# Reshaping a minibinder against a Bacteroidales nuclear pore complex subunit

The target sequence, annotated as a nuclear pore complex subunit from a Bacteroidales bacterium and possibly just one domain of it: MSAMIEPLVIQATHDCPDVILNKEMNCLEISGKALPENPKEFFNPIVDWIKEYAKEPNDETIISFKMEYINSASQKKIHDIILICKEIHERNNPVYIDWYYHPDDDGMKEEGETLSDLVKIPFRFFIY

The starting binder, a helical design of 64 residues: RLSAREIYDEARRELARRNPERRERFLRGRFSFWDLLEYLERVRGLSPEEAREEALSLMSRPAQ

Folding the sequences together gives this model.
Amino acid sequence: MSAMIEPLVIQATHDCPDVILNKEMNCLEISGKALPENPKEFFNPIVDWIKEYAKEPNDETIISFKMEYINSASQKKIHDIILICKEIHERNNPVYIDWYYHPDDDGMKEEGETLSDLVKIPFRFFIY
Amino acid sequence: RLSAREIYDEARRELARRNPERRERFLRGRFSFWDLLEYLERVRGLSPEEAREEALSLMSRPAQ
């Protein structure tokens, strides 16, 4: 049993989102604004955490994105994270991407829909 | 003192009790960081800033 992965929690700043990745509490959430000055430095630990989690995922994986803004470099990294979730789904382990958007933010809704069409794993859409 | 797991389980139960229309969601479904904030603010009476600090602390440590 490999349920020993430690939580990764990053507190938001004005340009980087909150990140809560906690396997034991079954809480995988990223929220806020994503325009880090160094996208690789910010996202690489997150991508690495998700890769390790995917080796022995929980019985059901739900990762939530509650984003106010995503720049183009961060969009690529979020796509990478969702592709790792696709690997879990391909092993017949339930996966959902919960995509939140403001009702008047057509762009954020469309971003989620584009990722859903591209990756082809279950997305659930919520207004907040 | 309650562990992080015990606080999380308490939050599920208390929100379910206070919100019968959402009971199944809180007990069996997805319990989010924002649900934990709701519990800390509305049930434990913490300010928004205190609730955020406590929730981040809880999510940063092992559940046990």

The site is a stretch of target strands carrying Val9, Asp18, Ile20, Asn22, Cys27, Glu29 and Ile62, bordered by loops bearing Gln11, Glu24, Met25 and Glu60. All structures and binding changes here come from computation, with no measurement to confirm them. Each variant is built on and compared with the reference, meaning the best design so far.

## Helices 3 and 4 against the strands

The first variant combines Phe33Leu, Met59Ala and Ala63Gly. Phe33, in helix 3, rests on target Ile20 and makes a backbone hydrogen bond to Glu29. Met59, in helix 4, covers target Ile20, Asn22, Met25 and Cys27, while Ala63, in the tail, meets target Glu24. These substitutions are expected to weaken the complex greatly, and no reliable bound structure emerges. All three shrink side chains, so lost packing is a plausible cause, though none can be singled out.

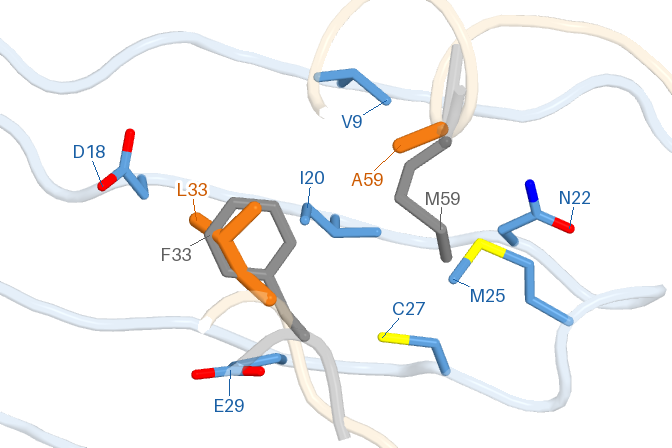
Met59Ala and Phe33Leu near target Ile20, Met25 and Cys27, with old side chains gray, new ones orange and target residues blue. Here and below, any dashes link polar atoms that lie close in one sampled model; some don't hold up in repeat predictions, and the text doesn't count them.

Next come Arg52Gln and Pro62Leu. Arg52, in helix 4, forms a salt bridge with target Asp18, and the tail's Pro62 grazes target Glu6. Under this pair, predicted binding is far worse, again without a trustworthy pose. Neutral glutamine cannot replace the charge pairing, which may be the problem, but the leucine could also contribute.

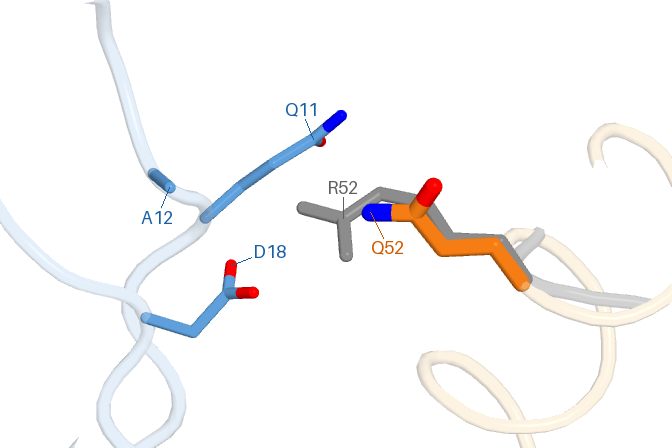
Arg52Gln, laid onto the earlier pose, near target Gln11, Ala12 and Asp18.

Phe33Met, Leu56Ile and Ala63Ser alter the residues lying on target Ile20, Gln11 and Glu24, respectively. The modelled interaction loses strength against the reference. Met33 and Ile56 keep their predecessors' contacts, Ser63 shifts to target Met4 and the Ile5 backbone, and Met59 stops packing on target Asn22. These small rearrangements don't identify a culprit.

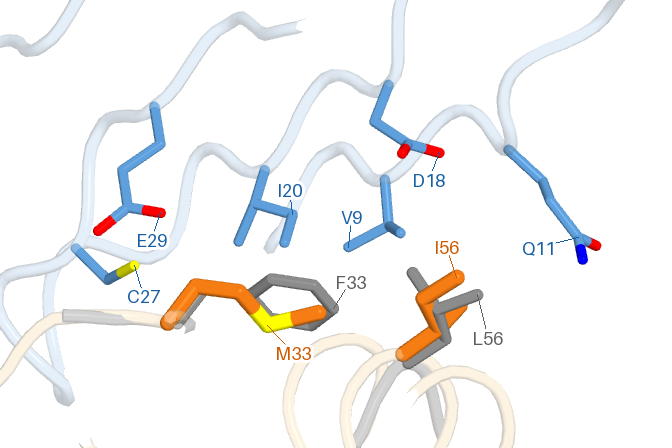
Phe33Met and Leu56Ile near target Gln11, Ile20 and Glu29.

## The loop at position 30 and its neighbours

In Ala4Ile with Arg30Tyr, the old helix 1 alanine only brushes target Met25, and the loop arginine lies on target Ile62. The computed result is a gain, so this becomes the reference. Tyr30 packs on target Asn26 and Ile62 and hydrogen-bonds to Glu60. Nearby, Gly29 gains a backbone hydrogen bond to target Asn26, and Phe31 pairs its backbone with that of target Met25. Ile4 has no persistent contact, so the likelier contributor is tyrosine, whose ring and hydroxyl suit this partly polar patch.

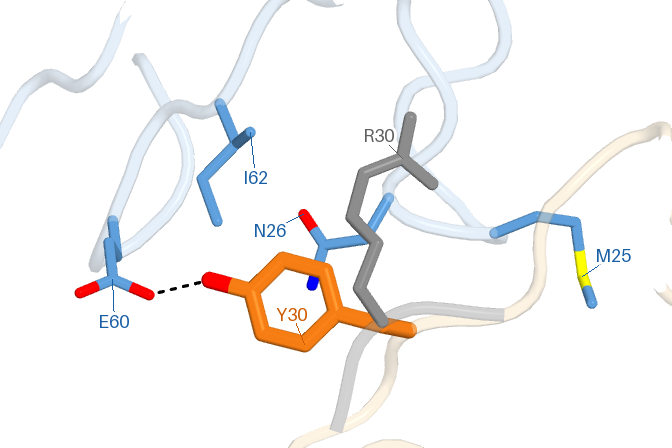
Arg30Tyr, with the old binder laid onto the new pose, near target Asn26, Glu60 and Ile62.

## Across the strand face and into the tail

Leu56Phe comes with Ala63Leu. In this reference, helix 4's Leu56 sits on target Val9 and Gln11, and Ala63 makes a backbone hydrogen bond to target Glu24. The pair improves predicted affinity, and both are carried forward. Phe56 retains the leucine's contacts and reaches target Asp18 and Ile20 too. Leu63 keeps the hydrogen bond while packing on target Glu24 and Met25. Either larger side chain could help by burying more surface.

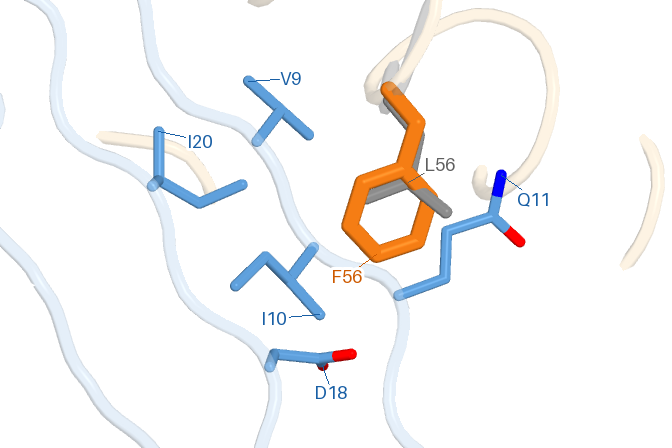
Leu56Phe near target Val9, Gln11, Asp18 and Ile20.

Arg12Trp, Arg28Tyr and Phe33Asn replace arginines in helices 1 and 2 that skim target Met25 and Asn26, along with the ring on target Ile20. In the model, the binder ends up binding far worse. Neither new aromatic finds a firm contact, Tyr30 loses its hydrogen bond to target Glu60, and Phe31 loses its backbone pairing. Asn33 still meets target Ile20, but a polar amide is probably a poor partner for that greasy side chain.

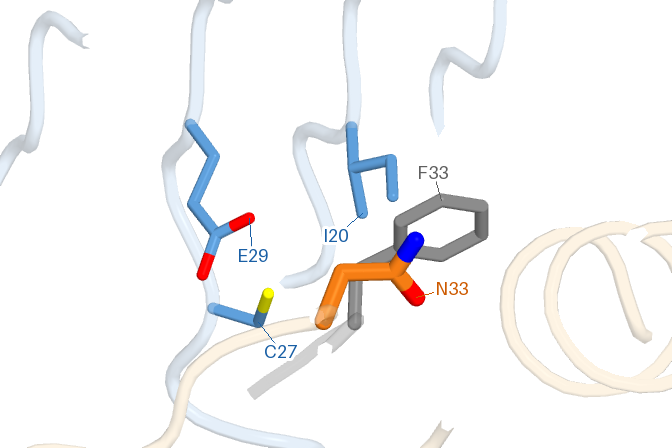
Phe33Asn near target Ile20, Cys27 and Glu29.

Now take Asp35Ile and Met59Phe. Asp35, in helix 3, has no regular target partner, while Met59 fills the patch around target Ile20, Met25 and Cys27. The pair is expected to weaken the complex. Ile35 remains out of contact, and Phe59 covers that patch but no longer packs on target Asn22. Despite new contacts elsewhere, Tyr8 leaves target Met25 and Tyr30 leaves target Ile62, suggesting a less favorable seating that either substitution might cause.

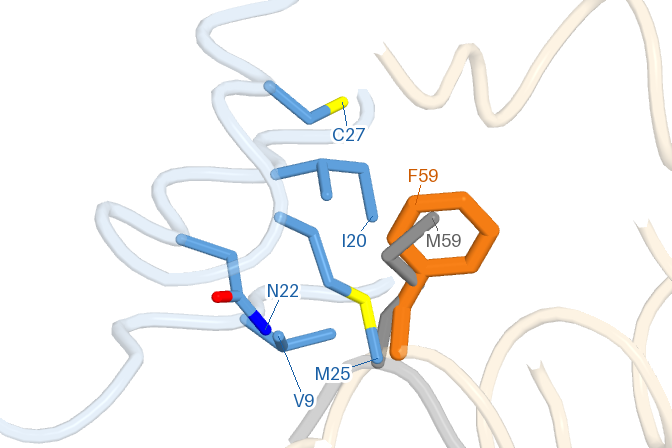
Met59Phe near target Ile20, Asn22, Met25 and Cys27.

Leu58Val changes a helix 4 residue that makes no lasting contact with the target. With it, predicted binding is better, and the variant becomes the reference. Val58 only just reaches target Met25, and Met59 gives up its packing on target Asn22. The contacts don't explain this gain.

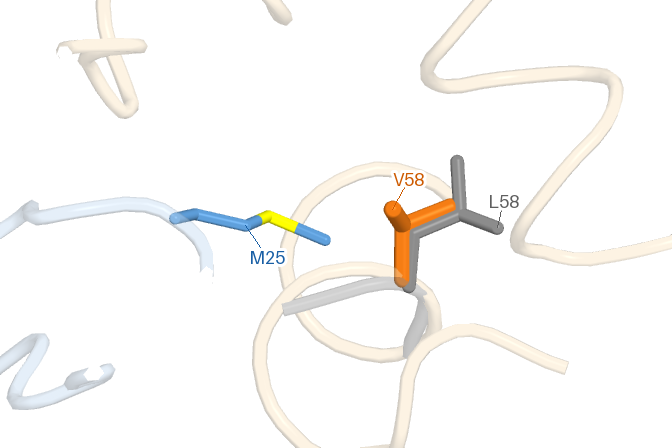
Leu58Val beside target Met25.

Arg52Pro replaces the arginine paired with target Asp18. The computed interaction loses a great deal of strength. Pro52 has no steady partner, Phe33 loses its hydrogen bond to target Glu29, and Met59 comes off target Met25. Both replacements tried at 52 remove the positive charge, which suggests the salt bridge matters, although proline may also distort the helix.

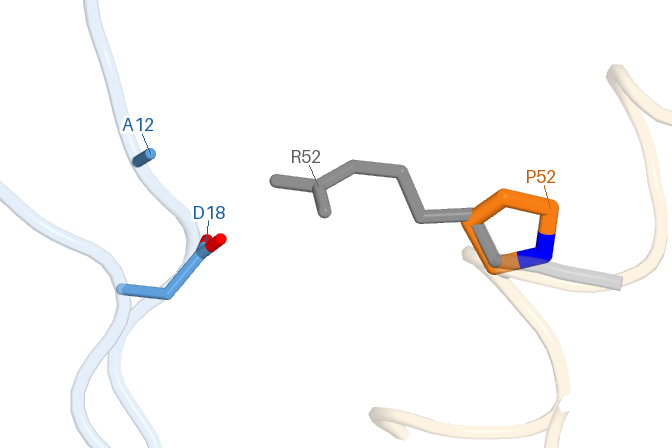
Arg52Pro near target Ala12 and Asp18.

Asp35Ile and Met59Phe return, now alongside Val58. Asp35 still has no stable contact, and Met59 lies on target Ile20, Met25 and Cys27. The predicted result is a large loss relative to the reference. Phe59 reproduces the methionine's contacts and Ile35 gains none. However, Phe31 loses its backbone pairing, Phe56 leaves target Asp18, and Ser60 leaves target Val9. The pair again seems to disturb the wider interface.

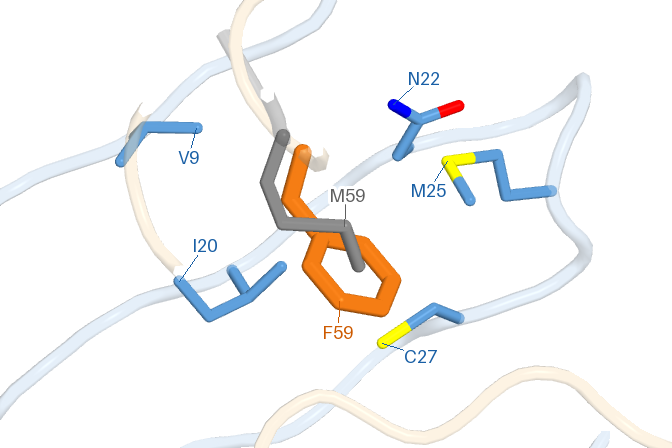
Met59Phe in the Val58 background, near target Ile20, Met25 and Cys27.

Ile4Val and Leu63Lys both sit near target Met25, which Ile4 grazes and Leu63 packs against along with Glu24. Together they sharply weaken predicted affinity. Val4 has no consistent contact, and Lys63 holds target Glu24 without forming a salt bridge, while losing Met25. Reduced hydrophobic cover on that methionine is a reasonable explanation.

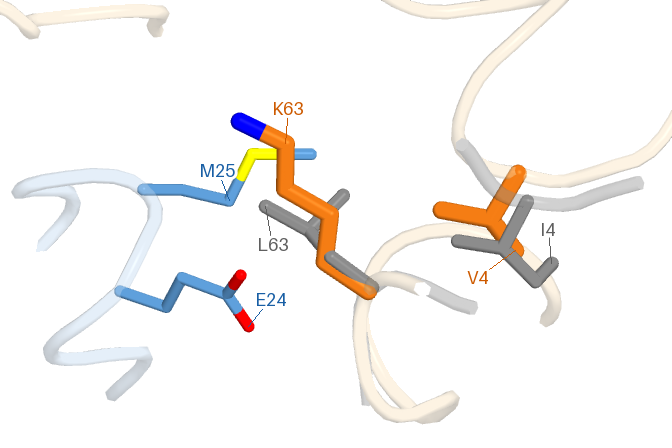
Leu63Lys and Ile4Val near target Glu24 and Met25.

Pro62Phe replaces a tail residue that now lightly touches target Glu24. The binder is predicted to bind about as well as before, so the reference stays. Phe62 spreads over target Met4, Ile5, Glu6 and Pro7. Added contact at the rim evidently need not pay, perhaps because losing proline makes the tail more flexible.

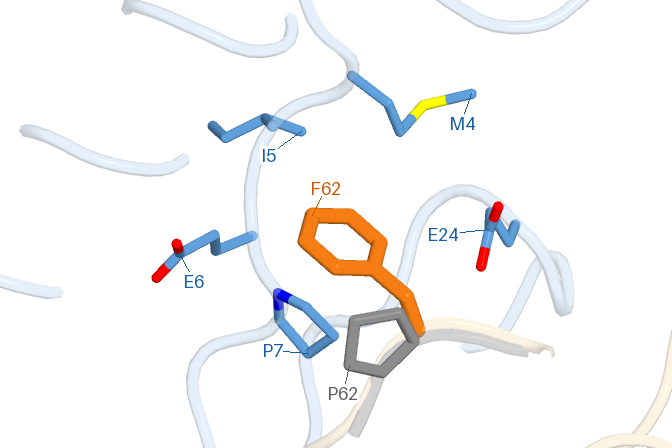
Pro62Phe near target Met4, Ile5, Glu6, Pro7 and Glu24.

Phe33Leu, Trp34Glu and Met59Phe arrive together. Phe33 and Met59 share target Ile20, and Trp34, in helix 3, lies across target Glu29, Ser64 and Lys66. The combination is expected to strengthen the complex, and all three enter the reference. Leu33 preserves the old contacts, Glu34 only brushes target Lys66, and Phe59 adds packing on target Asn22.

A smaller residue at 33 may make room for the ring at 59, and glutamate may suit the nearby lysine. Neither idea is tested alone, and the earlier Phe59 variants also carried Ile35. Both Leu33 and Phe59 have appeared in losing variants, so context matters.

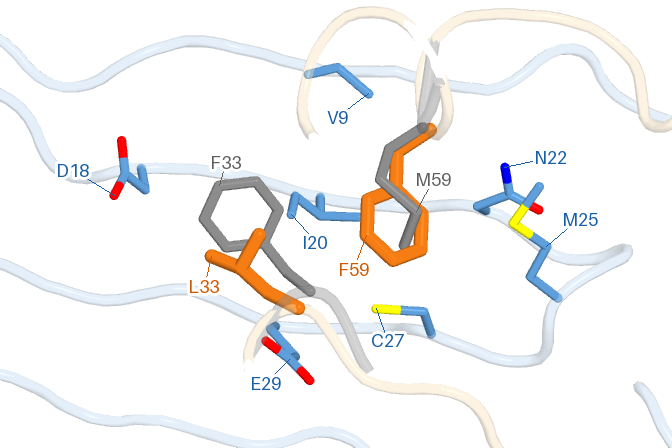
Met59Phe and Phe33Leu near target Ile20, Asn22, Met25 and Cys27.

## Around target Met25 and Glu60

Tyr8Trp changes the helix 1 ring on target Met25, while Phe56Leu changes the one spanning target Val9, Gln11, Asp18 and Ile20. Under these substitutions, modelled binding is much worse. Trp8 keeps its contact, but Leu56 reaches only target Gln11 and Ile20. Arg28 and Tyr30 also lose their polar bonds to target Glu60. This fits the earlier gain with Phe56, though the bulkier tryptophan may share the blame.

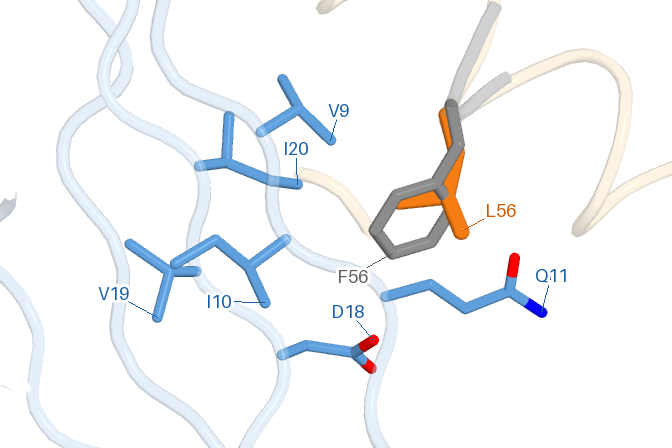
Phe56Leu near target Val9, Gln11, Asp18 and Ile20.

Tyr8Glu and Arg28Lys alter that same tyrosine on target Met25 and an arginine now salt-bridged to target Glu60. The predicted interaction falls far below the reference. Neither new residue holds a target contact, and backbone hydrogen bonds from Phe31 and Leu63 disappear. Glutamate is probably poor cover for methionine, and lysine, despite its charge, may lack the reach or geometry of arginine.

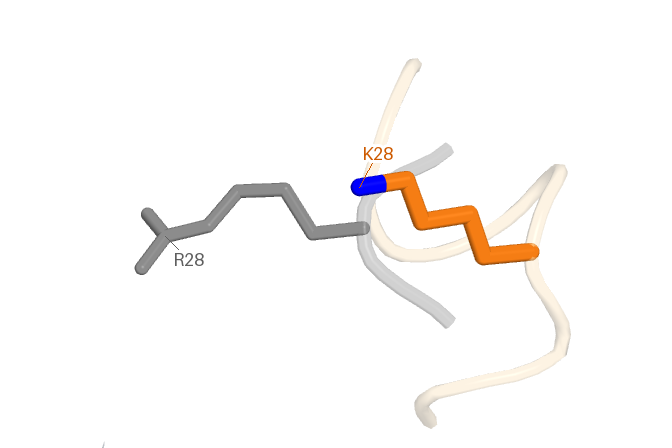
Arg28Lys, with the old binder laid onto the new pose and no target residue close enough to draw.

For Phe31Ile with Ser60Val, the old loop residue pairs its backbone with target Met25, and the helix 4 serine rests on target Val9. The computed result is near parity, leaving the reference in place. Val60 keeps its contact, whereas Ile31 loses the hydrogen bond and only skims target Met25, Asn26 and Cys27. New packing between Val58 and target Met25 may compensate.

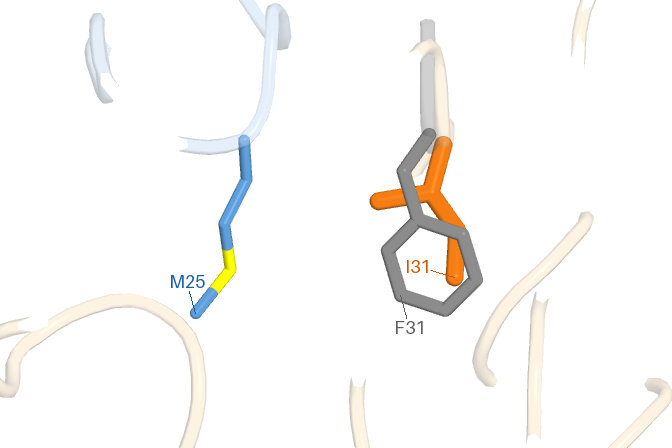
Phe31Ile beside target Met25.

Gly29Lys adds a side chain to a loop glycine that lightly contacts target Met25 and Asn26. It severely weakens predicted affinity, and no dependable complex is obtained. The loop may need a backbone shape that glycine adopts more easily, or may have no room for lysine.

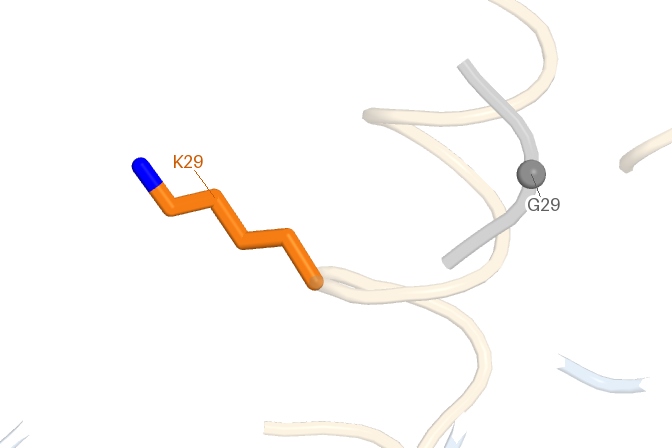
Gly29Lys laid onto the earlier pose, with no target residue close enough to draw.

## What the target favors

The best design carries Ala4Ile, Arg30Tyr, Phe33Leu, Trp34Glu, Leu56Phe, Leu58Val, Met59Phe and Ala63Leu. It is predicted to bind far better than the start, with a confidently modelled interface.

Its sequence: RLSIREIYDEARRELARRNPERRERFLRGYFSLEDLLEYLERVRGLSPEEAREEAFSVFSRPLQ

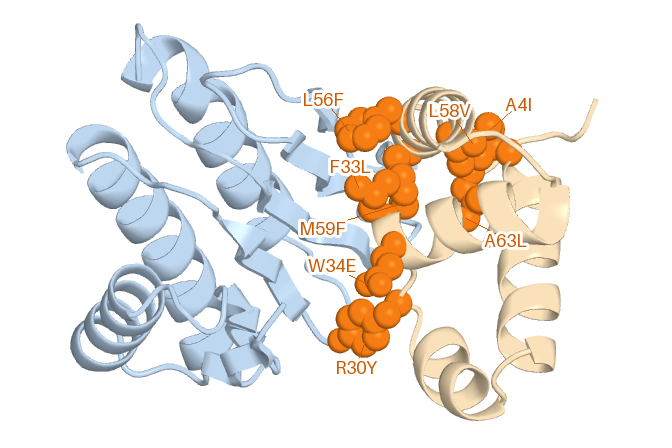
The final complex, with the target pale blue, the binder pale orange and side chains that differ from the start as orange spheres.

The predictions favor a hydrophobic center over target Val9, Ile20, Met25 and Cys27, supplied by Phe56 and by Phe59 paired with Leu33. Tyr8 and Leu63 are the preferred residues beside the target's Glu24–Met25 loop. At the acidic edges, they favor Arg52 for target Asp18, and Arg28 with Tyr30 for target Glu60, the tyrosine also covering Ile62. Positions 31, 60 and 62 look more tolerant, and Trp34 appears dispensable.

The modelled results argue against replacing Gly29 or Arg52, putting a polar residue at 33 or a charged one at 8 or 63, shrinking 56 or 59, and combining Ile35 with Phe59. Most of these preferences come from grouped substitutions, so they are best read as favored combinations.